# A minibinder for a Neisseriaceae NTF2 fold domain-containing protein

Target sequence: MKKWLITALFVFSAQHALAAENLSCQKSKTTHGGLEITQQCTFQGTSLNAAYQAFYRFKKDDWMDMGLPAQLPKNGYVHKHALPKVDCGSVVQKDGSSIPHIAEPRYETTVKRTAQLAIVHSKYVYGCADGDIHEIRFQRKGKVIQIIHKNQTT

Starting binder, 77 residues: SLKDSLEIMEETFEELEAEASKPNPDKPHFKHLGQKLEMLAQWIAENADPSNPEEKKILERSEELERQLEELKKKVQ

Co-folded model of the target and the binder:
């Protein structure tokens, strides 16, 4: 038996088959010249916690780290984190002088949830006019949970 | 326009190179810039007509920048 290959195929098949059986995602779509991306998924089940875990595993290898906690937090979760300062260069003022622009980037993750809806919001502020806003909505719709992930970059 | 989006991609890649060249790159900042570049590339791929010679050139450049990003990620890891 090709043990490493069969083990890899078995692990790959079992893990992906379980996720694929419960989570079905449409191809993502970009808008605003590529500065916004949206993806819709449907989770076969009614547990917001299970839907969150399925989506987290689906996105885990995505290097676009969303600051997502490993488990869906309770309603009212807030996590704020300051990042190292960034030198954005100098701004030339009207009098010809130059002043430095030092940004204080940060990220914030919030969760609002009810029995039927979870909204996970993550905001990165990089300070040099750039930021990312992630919103992931988990909405129970009968026997399924609809997942909508929006990412806006500035 | 496709040209505008590619221009933003080029600028974003310059920022990626600058961050990757630091002795201690800011990994969250690098991830943000890479994500922005990949989203711009996806939009170009969704909107470029490869039968139009000018749009095909834009698409090919976008794909090259994506390849260069993948190589650059190895340096920051």
């Amino acid at each position: 038996m090709k043990k490493w290959l069969i083990t890899a195929l078995f692990v790959f098949s079992a893990q992906h088959a379980l996720a694929a059986e419960n989570l079905s995602c449409q191809k993502s779509k970009t808008t605003h010249g590529g500065l916004e991306i949206t993806q819709q998924c449907t989770f076969q089940g009614t547990s917001l916690n299970a839907a969150y875990q399925a989506f987290y595993r689906f996105k885990k290898d995505d290097w676009m780290d969303m600051g997502l906690p490993a488990q869906l937090p309770k309603n009212g979760y807030v996590h704020k984190h300051a990042l190292p300062k960034v030198d954005c260069g100098s701004v030339v003022q009207k009098d010809g002088s130059s002043i430095p622009h030092i940004a204080e980037p940060r990220y914030e993750t919030t969760v609002k949830r009810t029995a039927q809806l979870a909204i996970v919001h993550s905001k990165y502020v990089y300070g040099c006019a750039d930021g990312d806003i992630h919103e992931i909505r988990f909405q129970r719709k009968g026997k399924v949970i609809q997942i909508i992930h929006k990412n806006q970059t500035t | 326009s496709l040209k505008d989006s590619l221009e933003i991609m080029e600028e974003t890649f310059e920022e990626l190179e600058a961050e990757a060249s630091k002795p201690n790159p800011d990994k969250p900042h690098f991830k943000h810039l890479g994500q922005k570049l990949e989203m711009l590339a996806q939009w170009i791929a969704e909107n470029a007509d490869p039968s139009n010679p000018e749009e095909k050139k834009i698409l090919e450049r976008s794909e090259e920048l994506e390849r260069q990003l993948e190589e650059l990620k190895k340096k920051v890891q």

The binder meets the target mainly through helix 2. Toward one end, binder Met39, Trp43 and Glu46 lie along the target's stretch from Thr30 to Ile37. Toward the other, binder Lys31 and His32 face an acidic, aromatic patch that includes target Asp65, Tyr126, Asp130 and Asp132. All structures and outcomes here are computed, not measured, and real binding may differ.

## Helix 2 against the target's strands

The first mutant, K36H in the middle of helix 2, has far lower predicted affinity than the starting design. Binder Lys36 rests against target Thr153, whereas the histidine mutant cannot be placed reliably on the target. A rigid ring may fit this spot less well than a flexible chain.

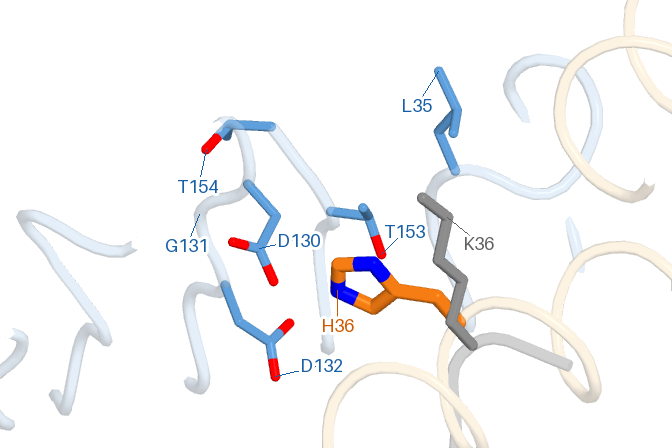
K36H near target Asp130, Thr153 and Thr154, with the old side chain gray, the new one orange and the target's residues blue. Each close-up shows one of several predicted models, with close polar atoms joined by dashes; only those that persist from model to model count as bonds in the text.

W43Y, farther along helix 2, is predicted to be helpful. The tryptophan covers target Thr30, Thr31, Gly33 and Gly34, and tyrosine keeps all but Thr31. Glycines leave backbone exposed for a flat ring to lie on, and the smaller ring may sit there more comfortably. This mutant becomes the working design.

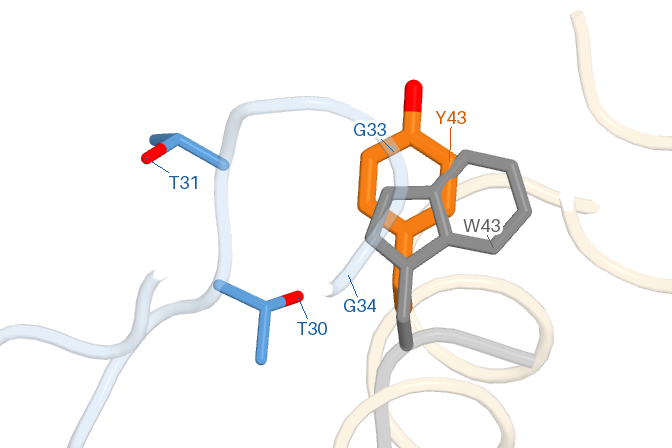
W43Y beside target Thr30, Thr31, Gly33 and Gly34.

With M39Y and Y43H, both in helix 2, predicted binding is greatly reduced. Binder Met39 spreads across target Leu35, Glu36, Ile37 and Thr153, but tyrosine reaches only Ile37. Binder His43 keeps the earlier packing and adds a hydrogen bond to target Thr30, so the lost methionine contacts are the likelier cause.

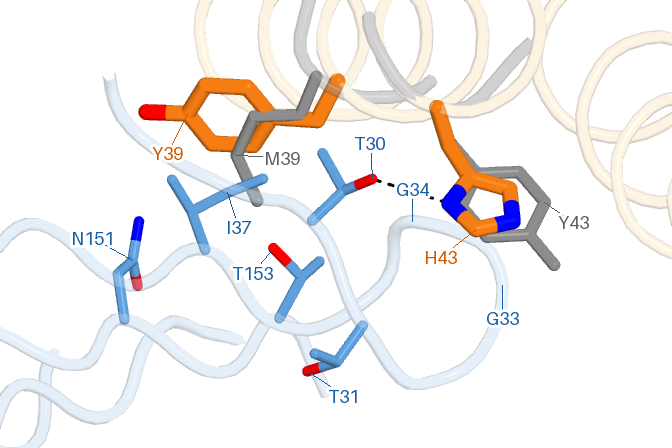
M39Y and Y43H with target Thr30, Gly34, Ile37 and Thr153.

The helix 2 pair L40I and E46K is predicted to be very harmful, and no dependable complex emerges. In the working design, binder Leu40 touches target Gly34, while Glu46 hydrogen bonds to the backbone and side chain of target Thr30. Lysine cannot accept hydrogen bonds as a carboxylate does, though its effect is not isolated here.

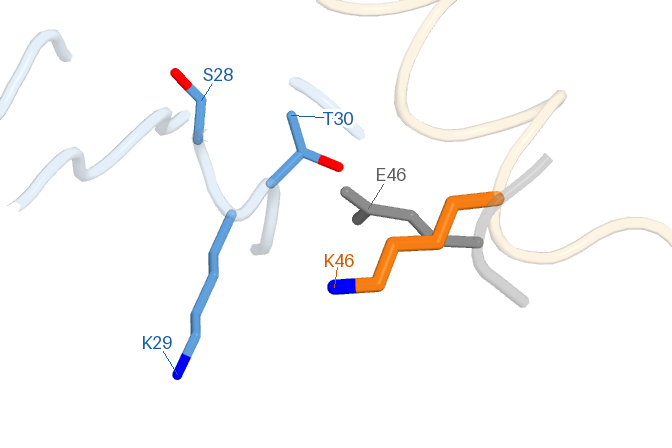
E46K near target Ser28, Lys29 and Thr30.

## The ends of helix 2 and its neighbors

Predicted affinity is much lower for K31N with E46Q, at opposite ends of helix 2. Binder Asn31 gives up the lysine's salt bridge to target Asp65 and leans on target Trp63. Binder Gln46 still bonds to target Thr30 and also reaches the backbone of Ser28. The missing charge pair is therefore a plausible cause, although glutamine may also bond more weakly than glutamate.

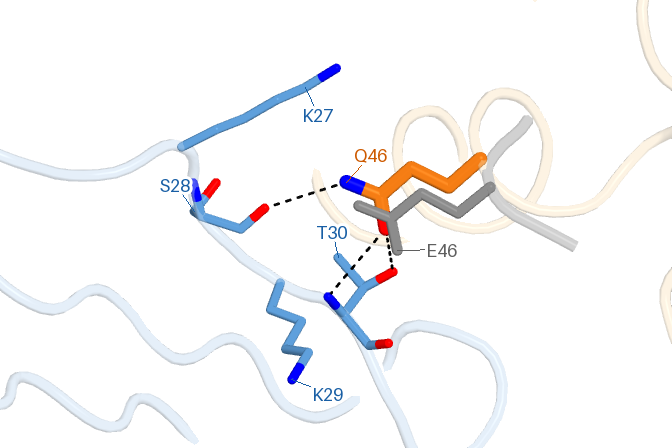
E46Q with target Ser28, Lys29 and Thr30.

S5R and E15D in helix 1, together with P28L at the start of helix 2, sharply reduce predicted binding. Binder Arg5 keeps the serine's hydrogen bond to the backbone of target Gly33, and Asp15 withdraws from the like-charged target Asp130. Binder Leu28 settles against target Asp65 and Tyr107, where proline only grazed Tyr124 and Tyr126. Elsewhere, binder His29 and Lys36 lose hydrogen bonds to target Asp130 and Thr154 respectively, though Lys36 gains a salt bridge to Asp130. These mixed changes point to no single cause.

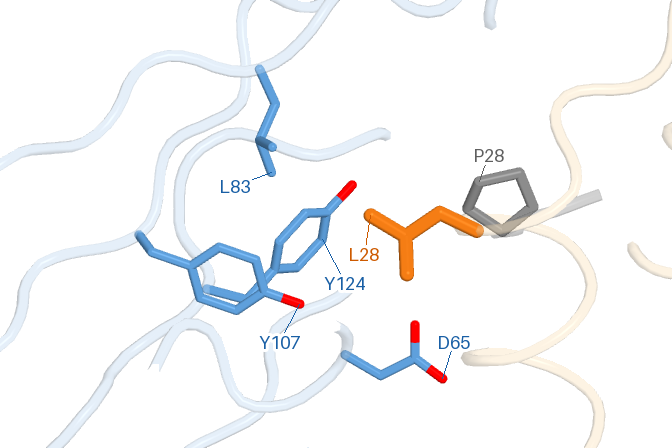
P28L among target Asp65, Leu83, Tyr107 and Tyr124.

Combining Q35M and L40E in mid-helix 2 is predicted to be severely harmful. Binder Gln35 only brushes target Asp62, and Leu40 covers target Gly34, but the mutant's position on the target is uncertain. Putting a charge against the glycine could be costly, as could losing a polar group near the aspartate.

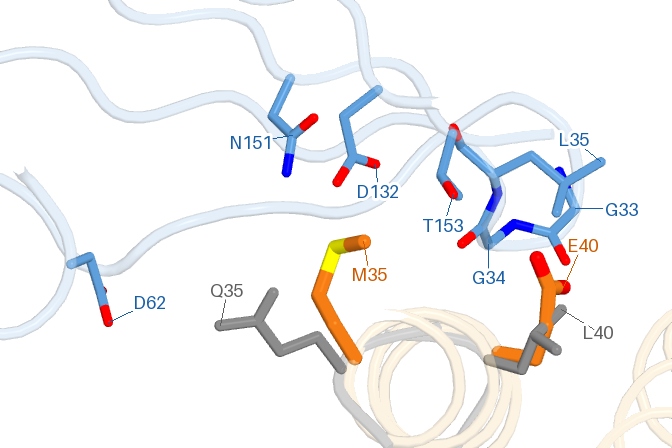
Q35M and L40E, laid onto the earlier design's pose, near target Gly34, Leu35 and Asp62.

P28I with M39Y, both in helix 2, gives far lower predicted affinity. Binder Ile28 makes only glancing contact, as proline did. Binder Tyr39 touches target Thr30 and Ile37 but again abandons Leu35, Glu36 and Thr153, while binder Lys31 and His32 also lose packing. A stiff ring seems unable to follow the surface as methionine does.

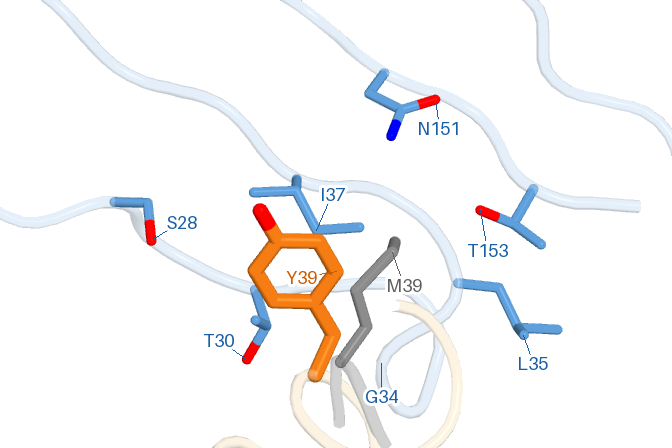
M39Y with target Thr30, Leu35, Ile37 and Thr153.

For Y43E and E46K, a turn apart on helix 2, predicted binding is heavily reduced, with no trustworthy binding arrangement. The edits remove both the ring lying over target Gly33 and Gly34 and the carboxylate bonded to target Thr30, probably leaving this end of the helix poorly anchored.

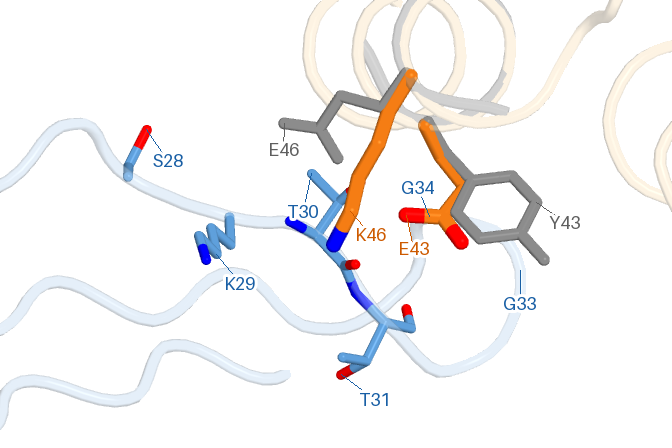
Y43E and E46K, laid onto the earlier design's pose, near target Thr30, Gly33 and Gly34.

P28E, M39T and E46Y, spread along helix 2, are together predicted to be very harmful. The complex is too uncertain to read new contacts from. At binder position 39, threonine is probably too short to span target Leu35 to Thr153. The mutant also trades away the glutamate at target Thr30 and adds an acid near the acidic patch.

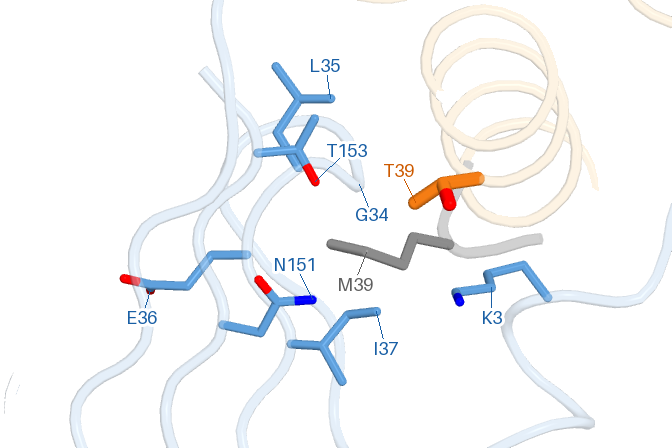
M39T near target Leu35, Glu36, Ile37 and Thr153.

Predicted affinity is far lower with E15D in helix 1 and E46I in helix 2, and again no clear complex forms in the model. Aspartate preserves the negative charge that the binder holds near target Asp130, while an isoleucine side chain cannot hydrogen bond to target Thr30. The latter looks like the more serious problem.

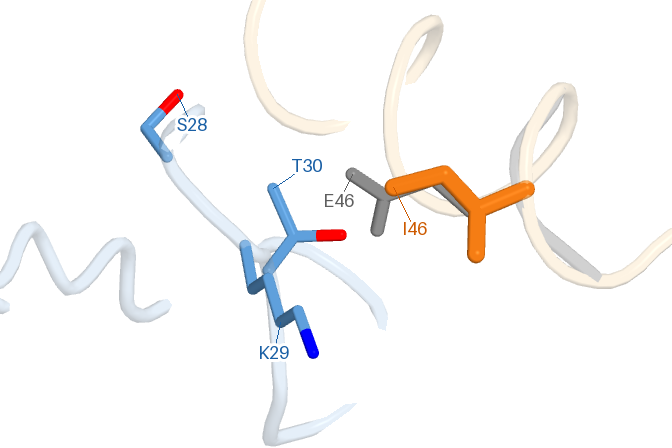
E46I, laid onto the earlier design's pose, near target Ser28, Lys29 and Thr30.

## Around the acidic patch and the binder's loop

With E15K in helix 1, D26N in the following loop and P28I in helix 2, predicted binding is improved. Binder Lys15 turns a like-charge approach to target Asp130 into a salt bridge. Binder Asn26 skims target Pro84, Val86 and Tyr126, where aspartate had no lasting contact, and Ile28 packs against target Leu83 and Tyr124. Binder His32 shifts from target Asp130 to hydrogen bond with Tyr107 and the backbone of Asp65. Better charge matching and nonpolar packing may both contribute. All three edits enter the working design.

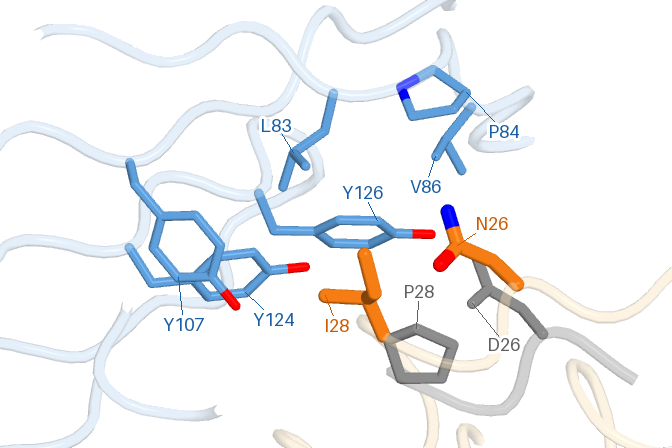
P28I and D26N with target Leu83, Pro84, Val86 and Tyr124.

K36E with L40A in helix 2 is predicted to be highly harmful. Binder Lys36 now pairs with target Asp130, packs against Thr153 and bonds to the backbone of Thr154, but glutamate makes only faint contact. Binder Ala40 falls short of target Gly34, and the salt bridge from binder Lys15 also disappears. Charge repulsion and lost packing could each be responsible.

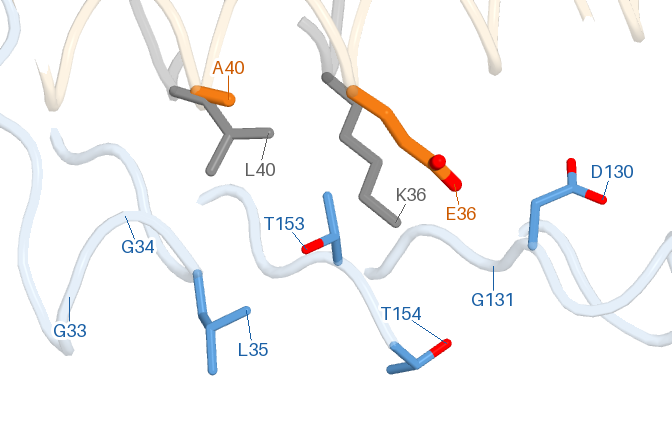
K36E and L40A near target Gly34, Asp130, Thr153 and Thr154.

K22I in the loop, with H32I and E46Q in helix 2, leaves predicted affinity much lower. Binder Ile22 loses the lysine's hydrogen bond to the backbone of target Asp87. Binder Ile32 still touches target Tyr124 but cannot reproduce the histidine's bonds to Asp65, Tyr107 and Asp132. Binder Gln46 stays bonded to target Thr30, though no longer to its backbone. The combined loss of polar contacts probably accounts for the drop.

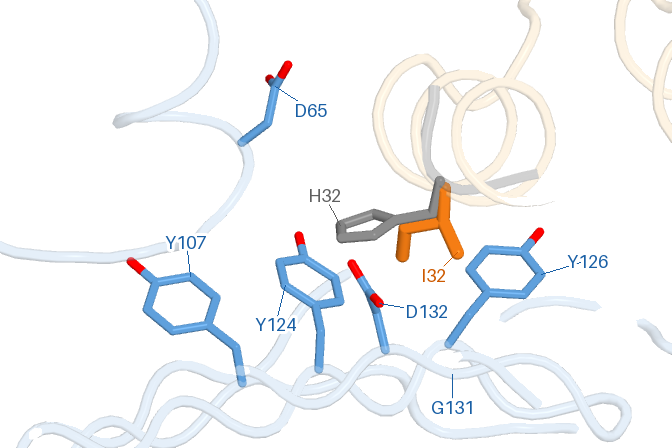
H32I among target Asp65, Tyr107, Tyr124 and Asp132.

Predicted binding is essentially unchanged by K15Y in helix 1 with K36N in helix 2. Both lysines give up their salt bridges to target Asp130. Binder Tyr15 finds no stable partner, while Asn36 packs against target Thr153 and hydrogen bonds to it. The salt bridges thus appear dispensable, at least when a small polar residue holds Thr153 and neither position is acidic. The working design keeps its lysines.

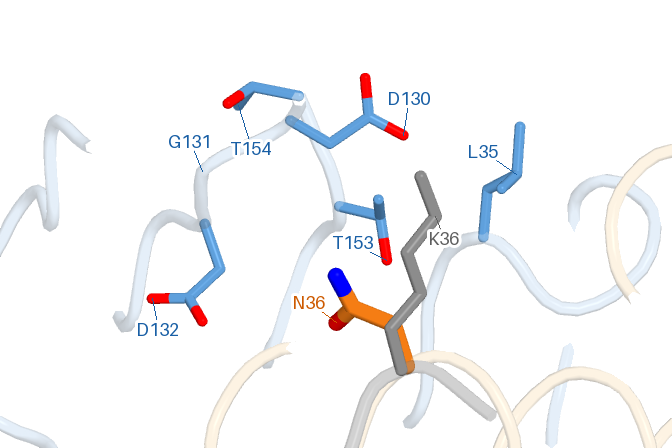
K36N near target Asp130, Thr153 and Thr154.

The loop edit N26F, joined by H32L and Y43R in helix 2, is predicted to be strongly harmful and yields no credible placement. Leucine at binder position 32 cannot hydrogen bond to target Tyr107 or Asp132, and arginine removes the aromatic cover from target Gly33 and Gly34. Either could matter, as could phenylalanine's bulk near target Val86.

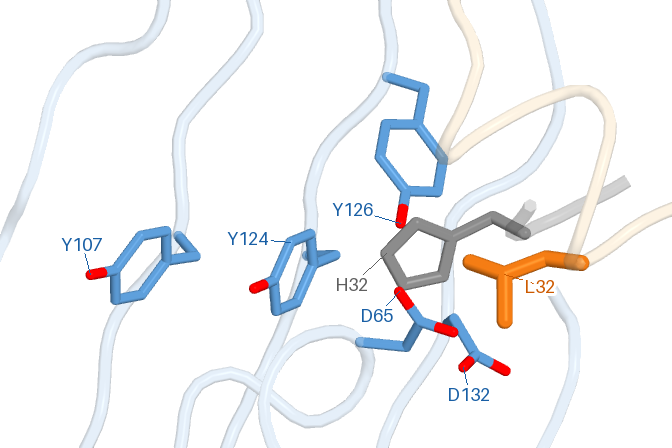
H32L near target Asp65, Tyr107, Tyr124 and Asp132.

S5E in helix 1 and N26M in the loop greatly reduce predicted binding. Binder Glu5 touches target Gly33 but loses the serine's hydrogen bond to its backbone. Binder Met26 packs against target Leu83, Val86 and Pro105, more closely than asparagine did. That packing evidently does not make up for the lost bond, the added negative charge or some cost the contacts do not show.

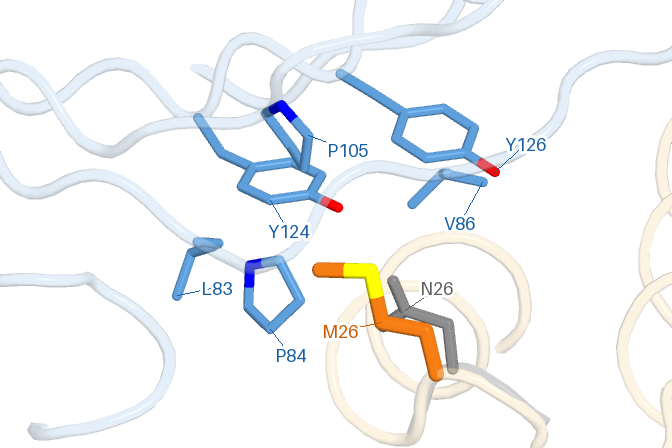
N26M among target Leu83, Val86 and Pro105.

## Helix 1 and the flanks of helix 2

Predicted affinity is higher with E7K and M9Q in helix 1. Neither position holds a contact with the target before or after. Elsewhere, binder Asn26 gains a hydrogen bond to the backbone of target Pro84 and packs against Val86, and binder His32 packs against target Tyr107, while binder Ile28 leaves target Tyr124. The effect is presumably indirect, perhaps through overall charge or helix packing. Both edits are carried forward.

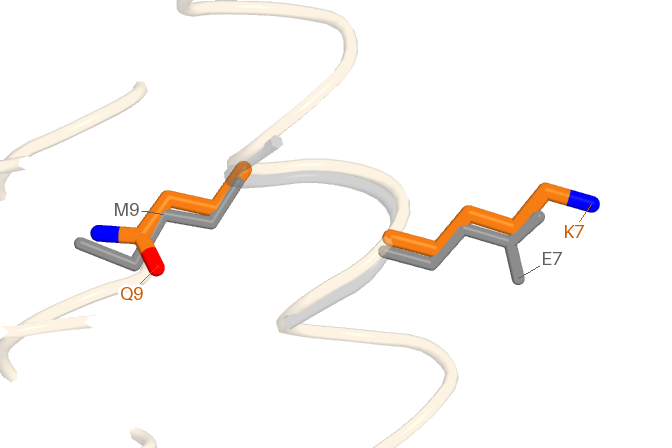
E7K and M9Q, with no target residue close enough to be drawn.

With K31P and L40I in helix 2, predicted binding is reduced. Binder Pro31 exchanges the salt bridge to target Asp65 for contact with Trp63, and binder Asn26 loses its hold on target Pro84, Lys85 and Val86. Binder Ile40 keeps target Gly34 and adds Leu35. Proline is the likelier cause, since it removes the charge and can distort a helix.

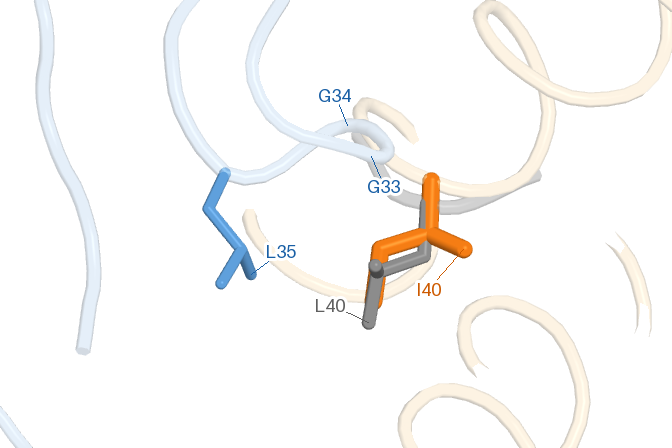
L40I beside target Gly33, Gly34 and Leu35.

## What the target wants

The best design carries E7K, M9Q, E15K, D26N, P28I and W43Y, and its predicted affinity is far higher than that of the starting design.

Final sequence: SLKDSLKIQEETFEKLEAEASKPNPNKIHFKHLGQKLEMLAQYIAENADPSNPEEKKILERSEELERQLEELKKKVQ

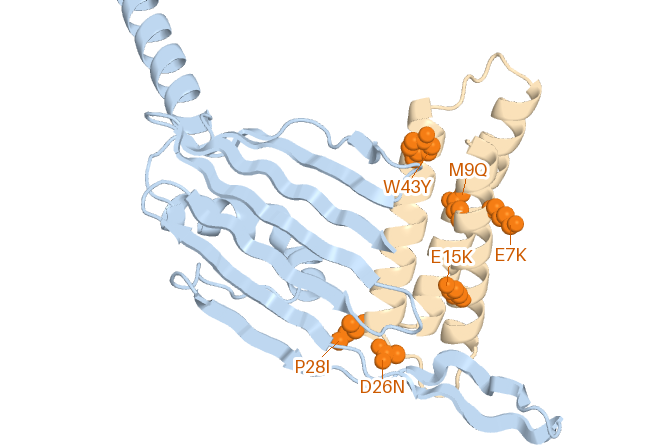
The final complex, with the target pale blue, the binder pale orange and the side chains that differ from the start shown as orange spheres.

The predictions favor an interface carried by helix 2. Along the target's strands, they favor a flexible nonpolar methionine at binder position 39, spanning target Leu35 to Thr153, and leucine at 40 against target Gly34. At binder position 43, tyrosine is preferred to tryptophan over the glycine loop, and at 46 glutamate supplies hydrogen bonds to target Thr30.

At the acidic patch, they favor lysine at binder position 31 for target Asp65, and histidine at 32 for target Tyr107 and Asp132. Binder positions 15 and 36, near target Asp130, suit lysines, though a tyrosine and asparagine pair does about as well. Around the edge, binder Ser5, Lys22 and Asn26 bond to target backbone, and Ile28 rests on target Leu83.

The predictions argue against histidine at binder position 36, acids near target Asp130, tyrosine or threonine at 39, aliphatic residues at 32, charges at 40 or 43, and replacing Lys31 or Glu46. Only W43Y and K36H are tested alone, so the other preferences are inferred from combined edits and the modelled contacts.